Mutations in an antibody Fv designed against tRNA 2-thiouridine synthesizing protein B

The target was tRNA 2-thiouridine synthesizing protein B from Tolumonas. The site was a largely helical surface that also took in a strand and a loop.

Target sequence: MLHVISSSPFAQTTLQNCLEFMQSDDQLVLVQDAVIATAVDKWSSILGNREVYVLHEDLQARALKAKVGKIITMEGYVDLVVTYGSPLCW

Starting Fv: VH: EVQLVESGGGLIQPGGSLRLSCVVSGFTVSRAFVSWIRQAPGKGLEWVSVIDPNGRTYYADSVKGRFTISRDSSQNTLYLQMNSLRAEDTAVYYCARSSSRYPAWGQGTLVTVSS VL: DIQMTQSPSPLSASVGDRVTITCQASQDVDNLVNWYQQKPGKAPKLLIHDANTLRAGVPSRFSGSGSGTDFTFTISSLQPEDIATYYCQQHLYYPYTFGGGTKVEIK

A model of the two together, with the target as the first chain:
Amino acid sequence: MLHVISSSPFAQTTLQNCLEFMQSDDQLVLVQDAVIATAVDKWSSILGNREVYVLHEDLQARALKAKVGKIITMEGYVDLVVTYGSPLCW
Amino acid sequence: EVQLVESGGGLIQPGGSLRLSCVVSGFTVSRAFVSWIRQAPGKGLEWVSVIDPNGRTYYADSVKGRFTISRDSSQNTLYLQMNSLRAEDTAVYYCARSSSRYPAWGQGTLVTVSS
Amino acid sequence: DIQMTQSPSPLSASVGDRVTITCQASQDVDNLVNWYQQKPGKAPKLLIHDANTLRAGVPSRFSGSGSGTDFTFTISSLQPEDIATYYCQQHLYYPYTFGGGTKVEIK
Repeated sequence: MLHVISSSPFAQTTLQNCLEFMQSDDQLVLVQDAVIATAVDKWSSILGNREVYVLHEDLQARALKAKVGKIITMEGYVDLVVTYGSPLCW
Repeated sequence: EVQLVESGGGLIQPGGSLRLSCVVSGFTVSRAFVSWIRQAPGKGLEWVSVIDPNGRTYYADSVKGRFTISRDSSQNTLYLQMNSLRAEDTAVYYCARSSSRYPAWGQGTLVTVSS
Repeated sequence: DIQMTQSPSPLSASVGDRVTITCQASQDVDNLVNWYQQKPGKAPKLLIHDANTLRAGVPSRFSGSGSGTDFTFTISSLQPEDIATYYCQQHLYYPYTFGGGTKVEIK
């Protein structure tokens, strides 16, 4: 299953709730304000042992550089939807 | 099952216009990133243009203002309208599903721009 | 535009040799570099996506590495069927520029 988080982990608990809900085969994509989780030490440590995708366009729009996670573009996001099906958005 | 078939290439004089078509089967053209890539004879690959699922279009600087990418969802077809053609536009033109995991390419259609 | 500088070009090697092709991006493209193989008269074929991920069905003698600006494509043991031109492509920023290509020939 594909999970998409759009809210900052500093504003809402959705990322933490998603991580507790996810199965081992599930995939995680961070978009919009959630991309900050890849750029700060607290969340980089929490995410570091998990394959996490992060949307480049949203990092760039926020002047952030990811410390963890795999950079994807919107084309990469479409590839994930093709592979894993319609996402569960948090 | 995924196929992309280009057509509409040929010989044209400088300043002329030509429209390329790419008929797609095995996926829905309006739900994918679809692109044109060209290759001049004996030369490397050059990215030309892309249209995204939202209909946004992007172009290489070498063709911007002269070429227009578009699609027709009812015919599942991608187009490249080429205006003000120049000798340096001479190339094989490929249509492709733009994807890192699931790319698919047509066989190409030759456009020759010569007096 | 991001320039992709590919070397060597051309390259001659013997069957069984380890072949290494490099690609340098003019800007940081993270790991968003693909490697294509093209044989004469054919469309390019994707071998490796996102620097190091081998496409299903591609022989394991092909590999890739790198991130940022420096990328390497390797054929561990060159085979006769590997005679082709190889291209890197960055796909982070439009236009998705290709390297100039490396034609691999057998000595």

Residues are numbered sequentially along each chain, with VH and VL denoting the antibody's chains. All structures and outcomes came from computational predictions of the interface, not from measurement. Each round was compared with the baseline, the best design up to that point.

In round 1, once VH Ser99 to Arg and VH Arg101 to Lys were made in CDR-H3, the predicted interaction was severely undermined. Both original residues had hydrogen-bonded to target Asp79, and the arginine also to target Tyr53. The variant could not be placed reliably, leaving the cause unresolved.

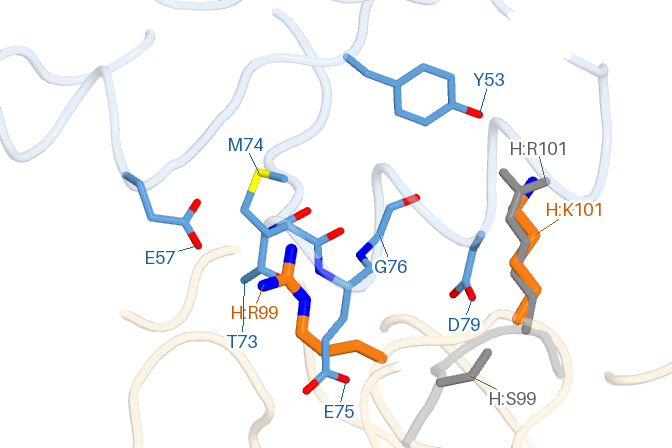
VH Ser99 to Arg and Arg101 to Lys are overlaid on the earlier pose near target Tyr53 and Asp79, with old side chains gray, new ones orange and target residues blue. Here and below, any dashes link polar atoms that lie close in one sampled model; the text counts only contacts that most of the models share.

The round 2 variant, VH Ser98 to Gly in CDR-H3, had far lower predicted affinity. The serine had hydrogen-bonded to target Glu75, and no dependable binding mode emerged without it. Glycine may have made the loop too flexible.

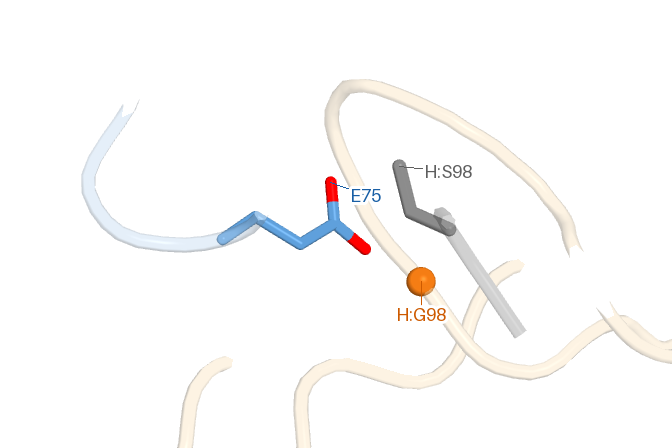
VH Ser98 to Gly is shown beside target Glu75.

In round 3, VL Leu92 to Gly in CDR-L3 reinforced the modelled interaction and entered the baseline. Packing against target His56 gave way to a backbone hydrogen bond, while VL Asp30 gained a salt bridge to target Lys65 and VL Leu32 settled against target His56 and Thr73. These gains apparently outweighed hydrogen bonds lost from VH Ser98, VH Ser100 and VL Tyr93.

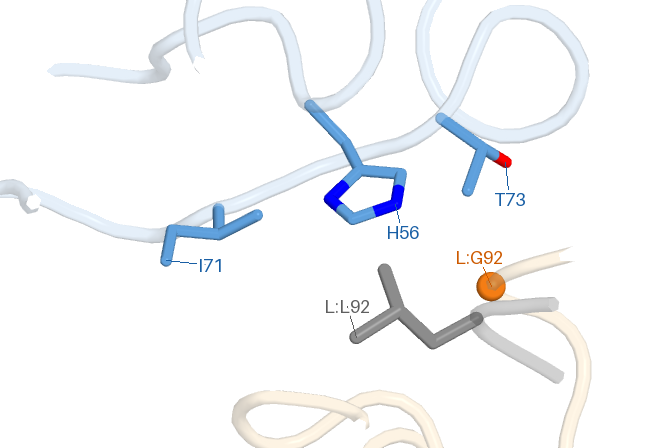
VL Leu92 to Gly is shown with target His56, Ile71 and Thr73.

Once VH Phe33 to Leu was made in CDR-H1 in round 4, predicted binding was greatly weakened. The ring had rested on target Met74, Glu75 and Val78, a surface that the smaller leucine may cover poorly, although the variant's placement was uncertain.

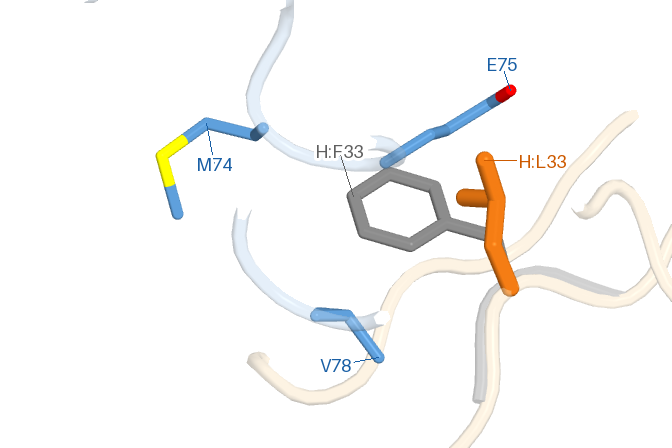
VH Phe33 to Leu is overlaid on the earlier pose near target Met74, Glu75 and Val78.

The round 5 variant, VH Ser99 to Thr, had much lower computed affinity. Threonine kept the hydrogen bond to target Asp79 and added a backbone bond to target Glu75, but VL Tyr96 lost its hold on that glutamate. The extra methyl group may have shifted the fit.

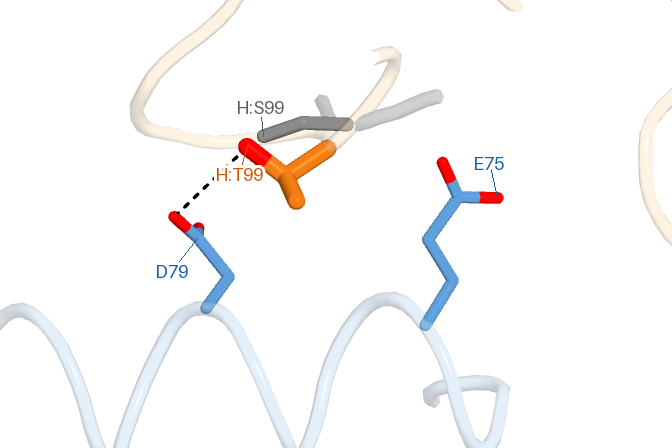
VH Ser99 to Thr is shown with target Glu75 and Asp79.

In round 6, VL Asn31 to Asp in CDR-L1 left predicted binding essentially undisturbed and was not retained. A marginal contact with target Ile71 was replaced by a salt bridge to target Lys70, whose benefit may have been offset by the cost of desolvating the charges.

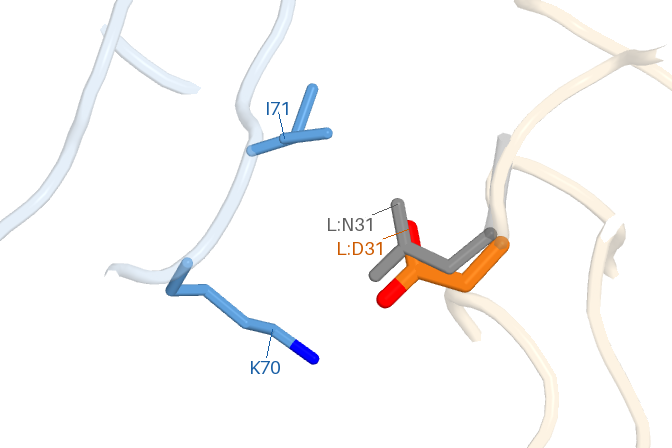
VL Asn31 to Asp is shown with target Lys70 and Ile71.

Once round 7 combined VH Asn54 to Asp, VL Asp30 to His and VL Gly92 to Leu, the predicted interaction was undermined. In CDR-L1, histidine still lay against target Ile71 but lost the aspartate's bonds to target His56 and Lys65. Leucine restored packing on target His56 in place of the backbone bond. VH position 54, in CDR-H2, made no lasting contact in either form.

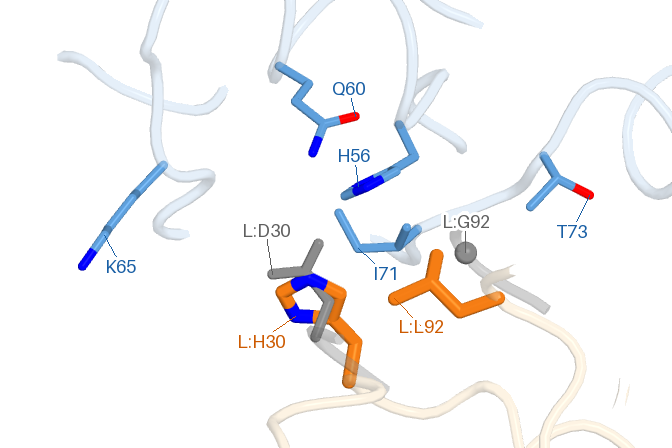
VL Asp30 to His and Gly92 to Leu are shown with target His56, Lys65 and Ile71.

The round 8 variant, carrying VH Arg101 to Leu, VL Asn31 to Asp and VL Tyr96 to Arg, had higher predicted affinity and became the baseline. Leucine gave up the hydrogen bond to target Tyr53 but kept the packing and backbone bond with target Asp79. VL Asp31 again paired with target Lys70, and VL Arg96 in CDR-L3 replaced the tyrosine's hydrogen bond and packing at target Glu75 with a salt bridge. Better charge matching plausibly helped, though no single mutation could be credited.

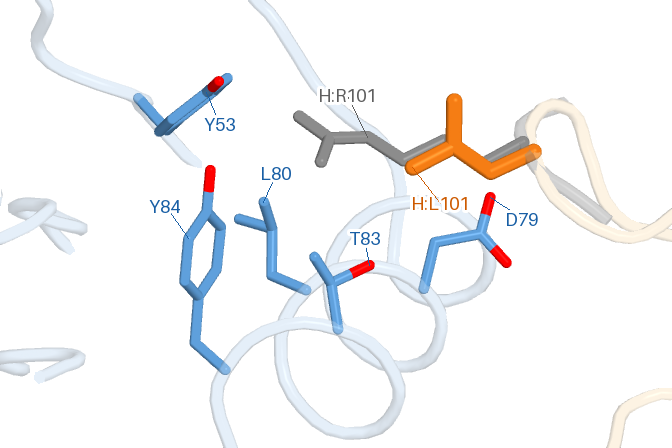
VH Arg101 to Leu is shown with target Tyr53, Asp79 and Thr83.

In round 9, VH Pro53 to Met, VH Leu101 to His and VL Asp30 to Tyr sharply undermined the modelled interaction. The CDR-H2 methionine packed against target Val78, and histidine added a hydrogen bond to target Asp79. Tyrosine lay against target His56 and Ile71 but lacked the aspartate's hydrogen bond and salt bridge, which may have been part of the cost.

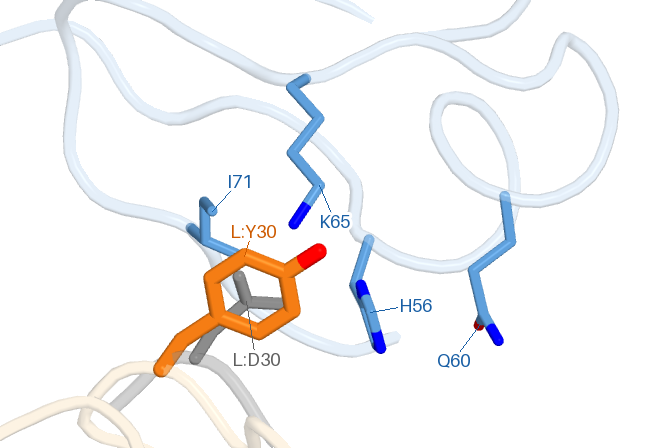
VL Asp30 to Tyr is shown with target His56, Lys65 and Ile71.

Once VH Tyr102 to Gly and VL Asp28 to Gly were made in round 10, predicted binding fell steeply. The CDR-H3 tyrosine had covered target Asp79 and Val82 and hydrogen-bonded to target Thr83, while the CDR-L1 aspartate had paired with target Lys65. Neither glycine maintained a contact.

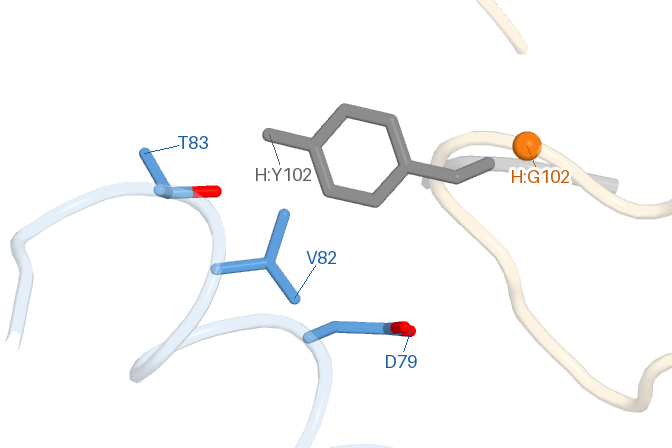
VH Tyr102 to Gly is shown with target Asp79, Val82 and Thr83.

The round 11 variant, with VH Ser98 to Asn, VH Ser100 to Tyr and VH Tyr102 to Phe, had far lower expected affinity. Asparagine only grazed target Glu75, and the new tyrosine reached target Thr73 and Gly76. Phenylalanine stayed on target Val82 but lost the contacts with target Asp79 and Thr83. Either the missing hydroxyl or crowding in the loop could have been responsible.

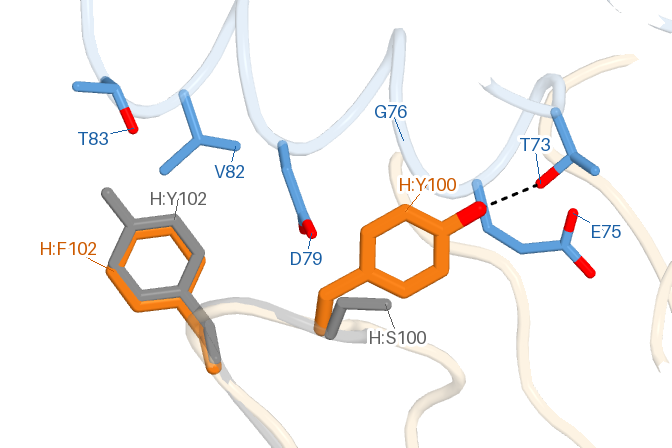
VH Ser100 to Tyr and Tyr102 to Phe are shown with target Thr73, Asp79, Val82 and Thr83.

In round 12, VH Ser99 to Lys greatly undermined the predicted interaction. Despite its complementary charge, lysine merely packed against target Asp79, where serine had made a hydrogen bond. VH Tyr102 also lost contact with target Asp79 and Thr83, suggesting that the long side chain displaced the loop.

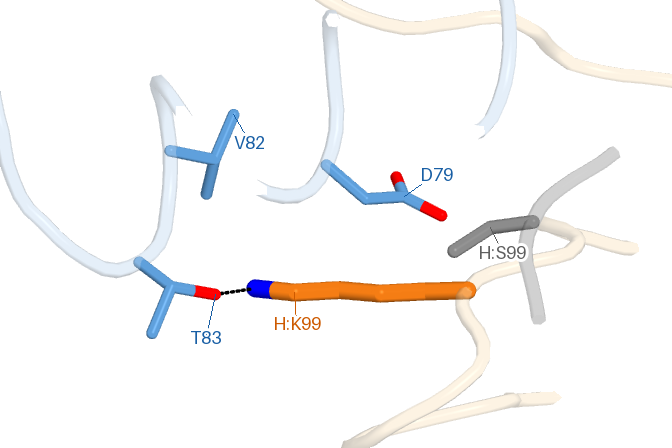
VH Ser99 to Lys is shown with target Asp79, Val82 and Thr83.

Once VL Asp30 to His and VL Gly92 to Leu were made in round 13, the predicted interaction was strengthened, and both were carried forward. As in round 7, these positions gave up bonds to target His56 and Lys65 and packed against target Ile71 and His56. VL Tyr94 gained a hydrogen bond to target Glu75, and VL Asp31 added packing on target Lys70. The opposite outcome could reflect the round 8 mutations or the absence of VH Asp54.

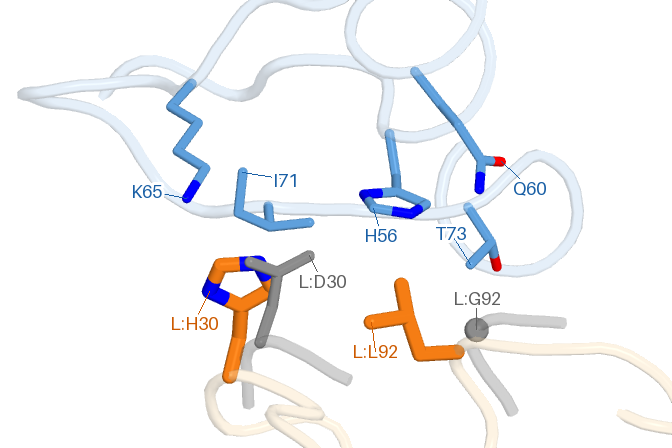
VL Asp30 to His and Gly92 to Leu are shown with target His56, Gln60, Lys65 and Ile71.

The round 14 variant, with VH Ser98 to His, VH Ser100 to Tyr and VL Leu32 to Tyr, had much lower predicted affinity. The serines had sat at target Glu75 and Asp79, and the CDR-L1 leucine on target Ile71. The larger rings may not have fitted, but there was no trustworthy structure to show this.

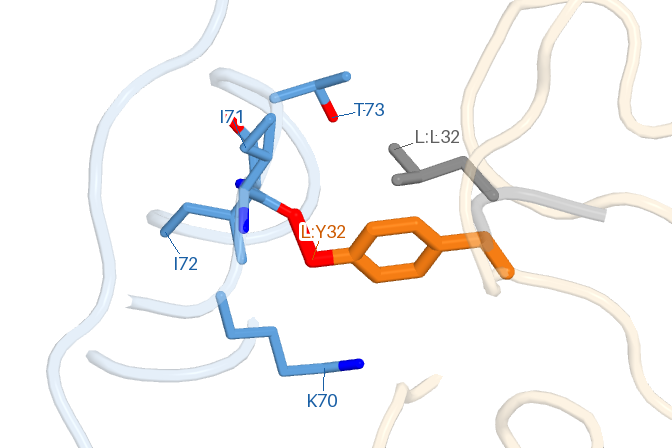
VL Leu32 to Tyr is shown with target Lys70 through Thr73.

In round 15, VH Phe33 to Ile and VH Tyr102 to Ser severely weakened the computed interaction. Isoleucine still met target Met74, Glu75 and Val78, but serine kept none of the tyrosine's contacts, and VH Leu101 lost its backbone bond to target Asp79. That bond had also vanished in round 10, suggesting that the tyrosine braced the loop.

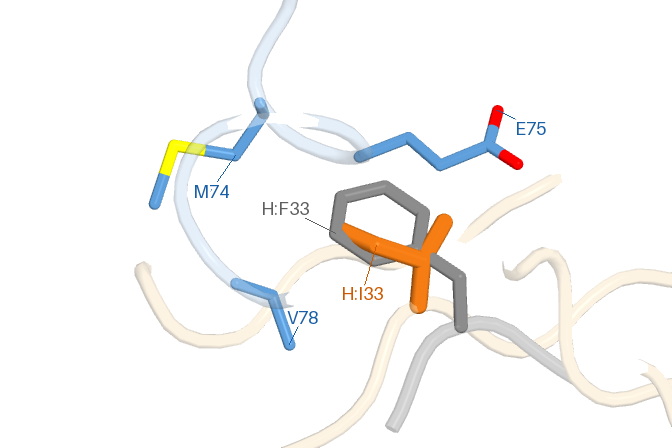
VH Phe33 to Ile is shown with target Met74, Glu75 and Val78.

Once VH Ser98 to Thr and VH Ser100 to Ile were made in round 16, predicted binding was weakened. The glancing contact with target Glu75 and the backbone bond to target Asp79 persisted, although VL Asp31 lost its packing on target Lys70. The contacts explained little, and beta-branched residues may simply have strained the loop.

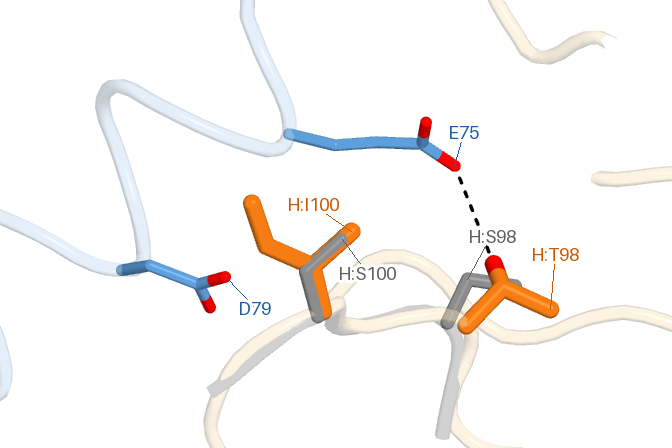
VH Ser98 to Thr and Ser100 to Ile are shown with target Glu75 and Asp79.

The round 17 variant, VH Ser99 to Thr on the newer baseline, had lower predicted affinity. Threonine retained the hydrogen bond to target Asp79 and added packing there. The contacts did not account for the decline, but it agreed with round 5 in suggesting little room at this position.

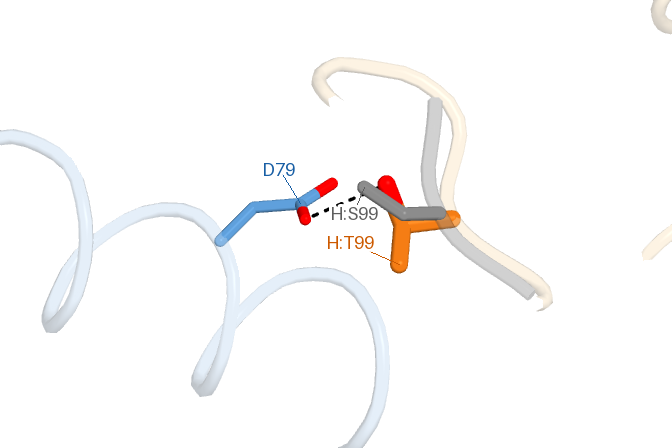
VH Ser99 to Thr is shown beside target Asp79.

In round 18, VH Tyr102 to Ser, VL Leu32 to Glu and VL Tyr93 to Gly heavily undermined the modelled interaction. Serine lost the contacts with target Asp79, Val82 and Thr83, and the CDR-L3 glycine lost that with target His56. Glutamate only skimmed the strand where leucine had packed against target Ile71. Each mutation removed packing, so their effects could not be separated.

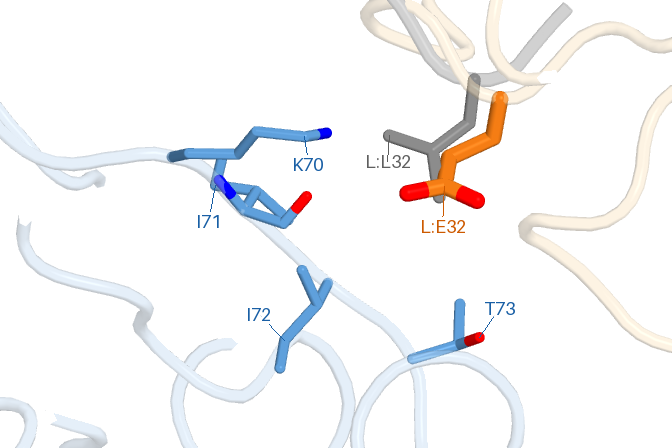
VL Leu32 to Glu is shown with target Lys70 through Thr73.

The best design was that of round 13, predicted to bind far better than the starting Fv. It carried VH Arg101 to Leu, VL Asp30 to His, VL Asn31 to Asp and VL Tyr96 to Arg, with VL Leu92 restored.

Final Fv: VH: EVQLVESGGGLIQPGGSLRLSCVVSGFTVSRAFVSWIRQAPGKGLEWVSVIDPNGRTYYADSVKGRFTISRDSSQNTLYLQMNSLRAEDTAVYYCARSSSLYPAWGQGTLVTVSS VL: DIQMTQSPSPLSASVGDRVTITCQASQDVHDLVNWYQQKPGKAPKLLIHDANTLRAGVPSRFSGSGSGTDFTFTISSLQPEDIATYYCQQHLYYPRTFGGGTKVEIK

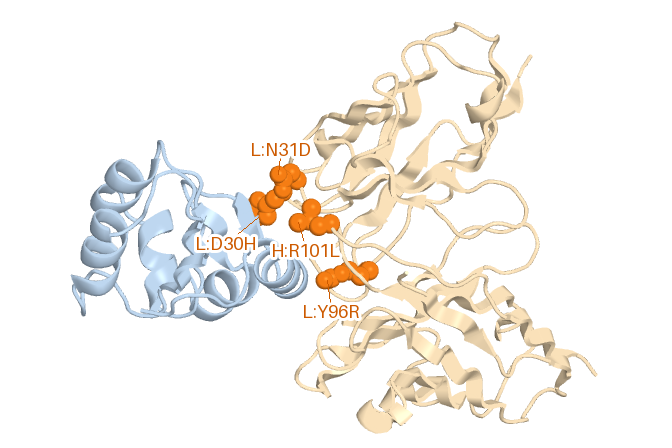
The final complex is shown with the target pale blue, the Fv pale orange and side chains differing from the start as orange spheres.

Overall, the predictions favored aromatic residues against the target's helical surface, with VH Phe33 on target Met74, Glu75 and Val78, and VH Tyr102 on target Asp79, Val82 and Thr83. They favored small serines at VH 98 to 100, with target Asp79 held by VH Ser99 and by backbone bonds from VH Ser100 and Leu101. In combination, they also favored complementary charges, with VL Arg96 facing target Glu75 and VL Asp31 and Asp50 facing target Lys70, alongside packing by VL His30 and Leu32 on target Ile71 and by VL Leu92 and Tyr93 on target His56. They disfavored variants that enlarged the CDR-H3 serines, put glycine at VH 98 or replaced either VH aromatic, even when new contacts appeared.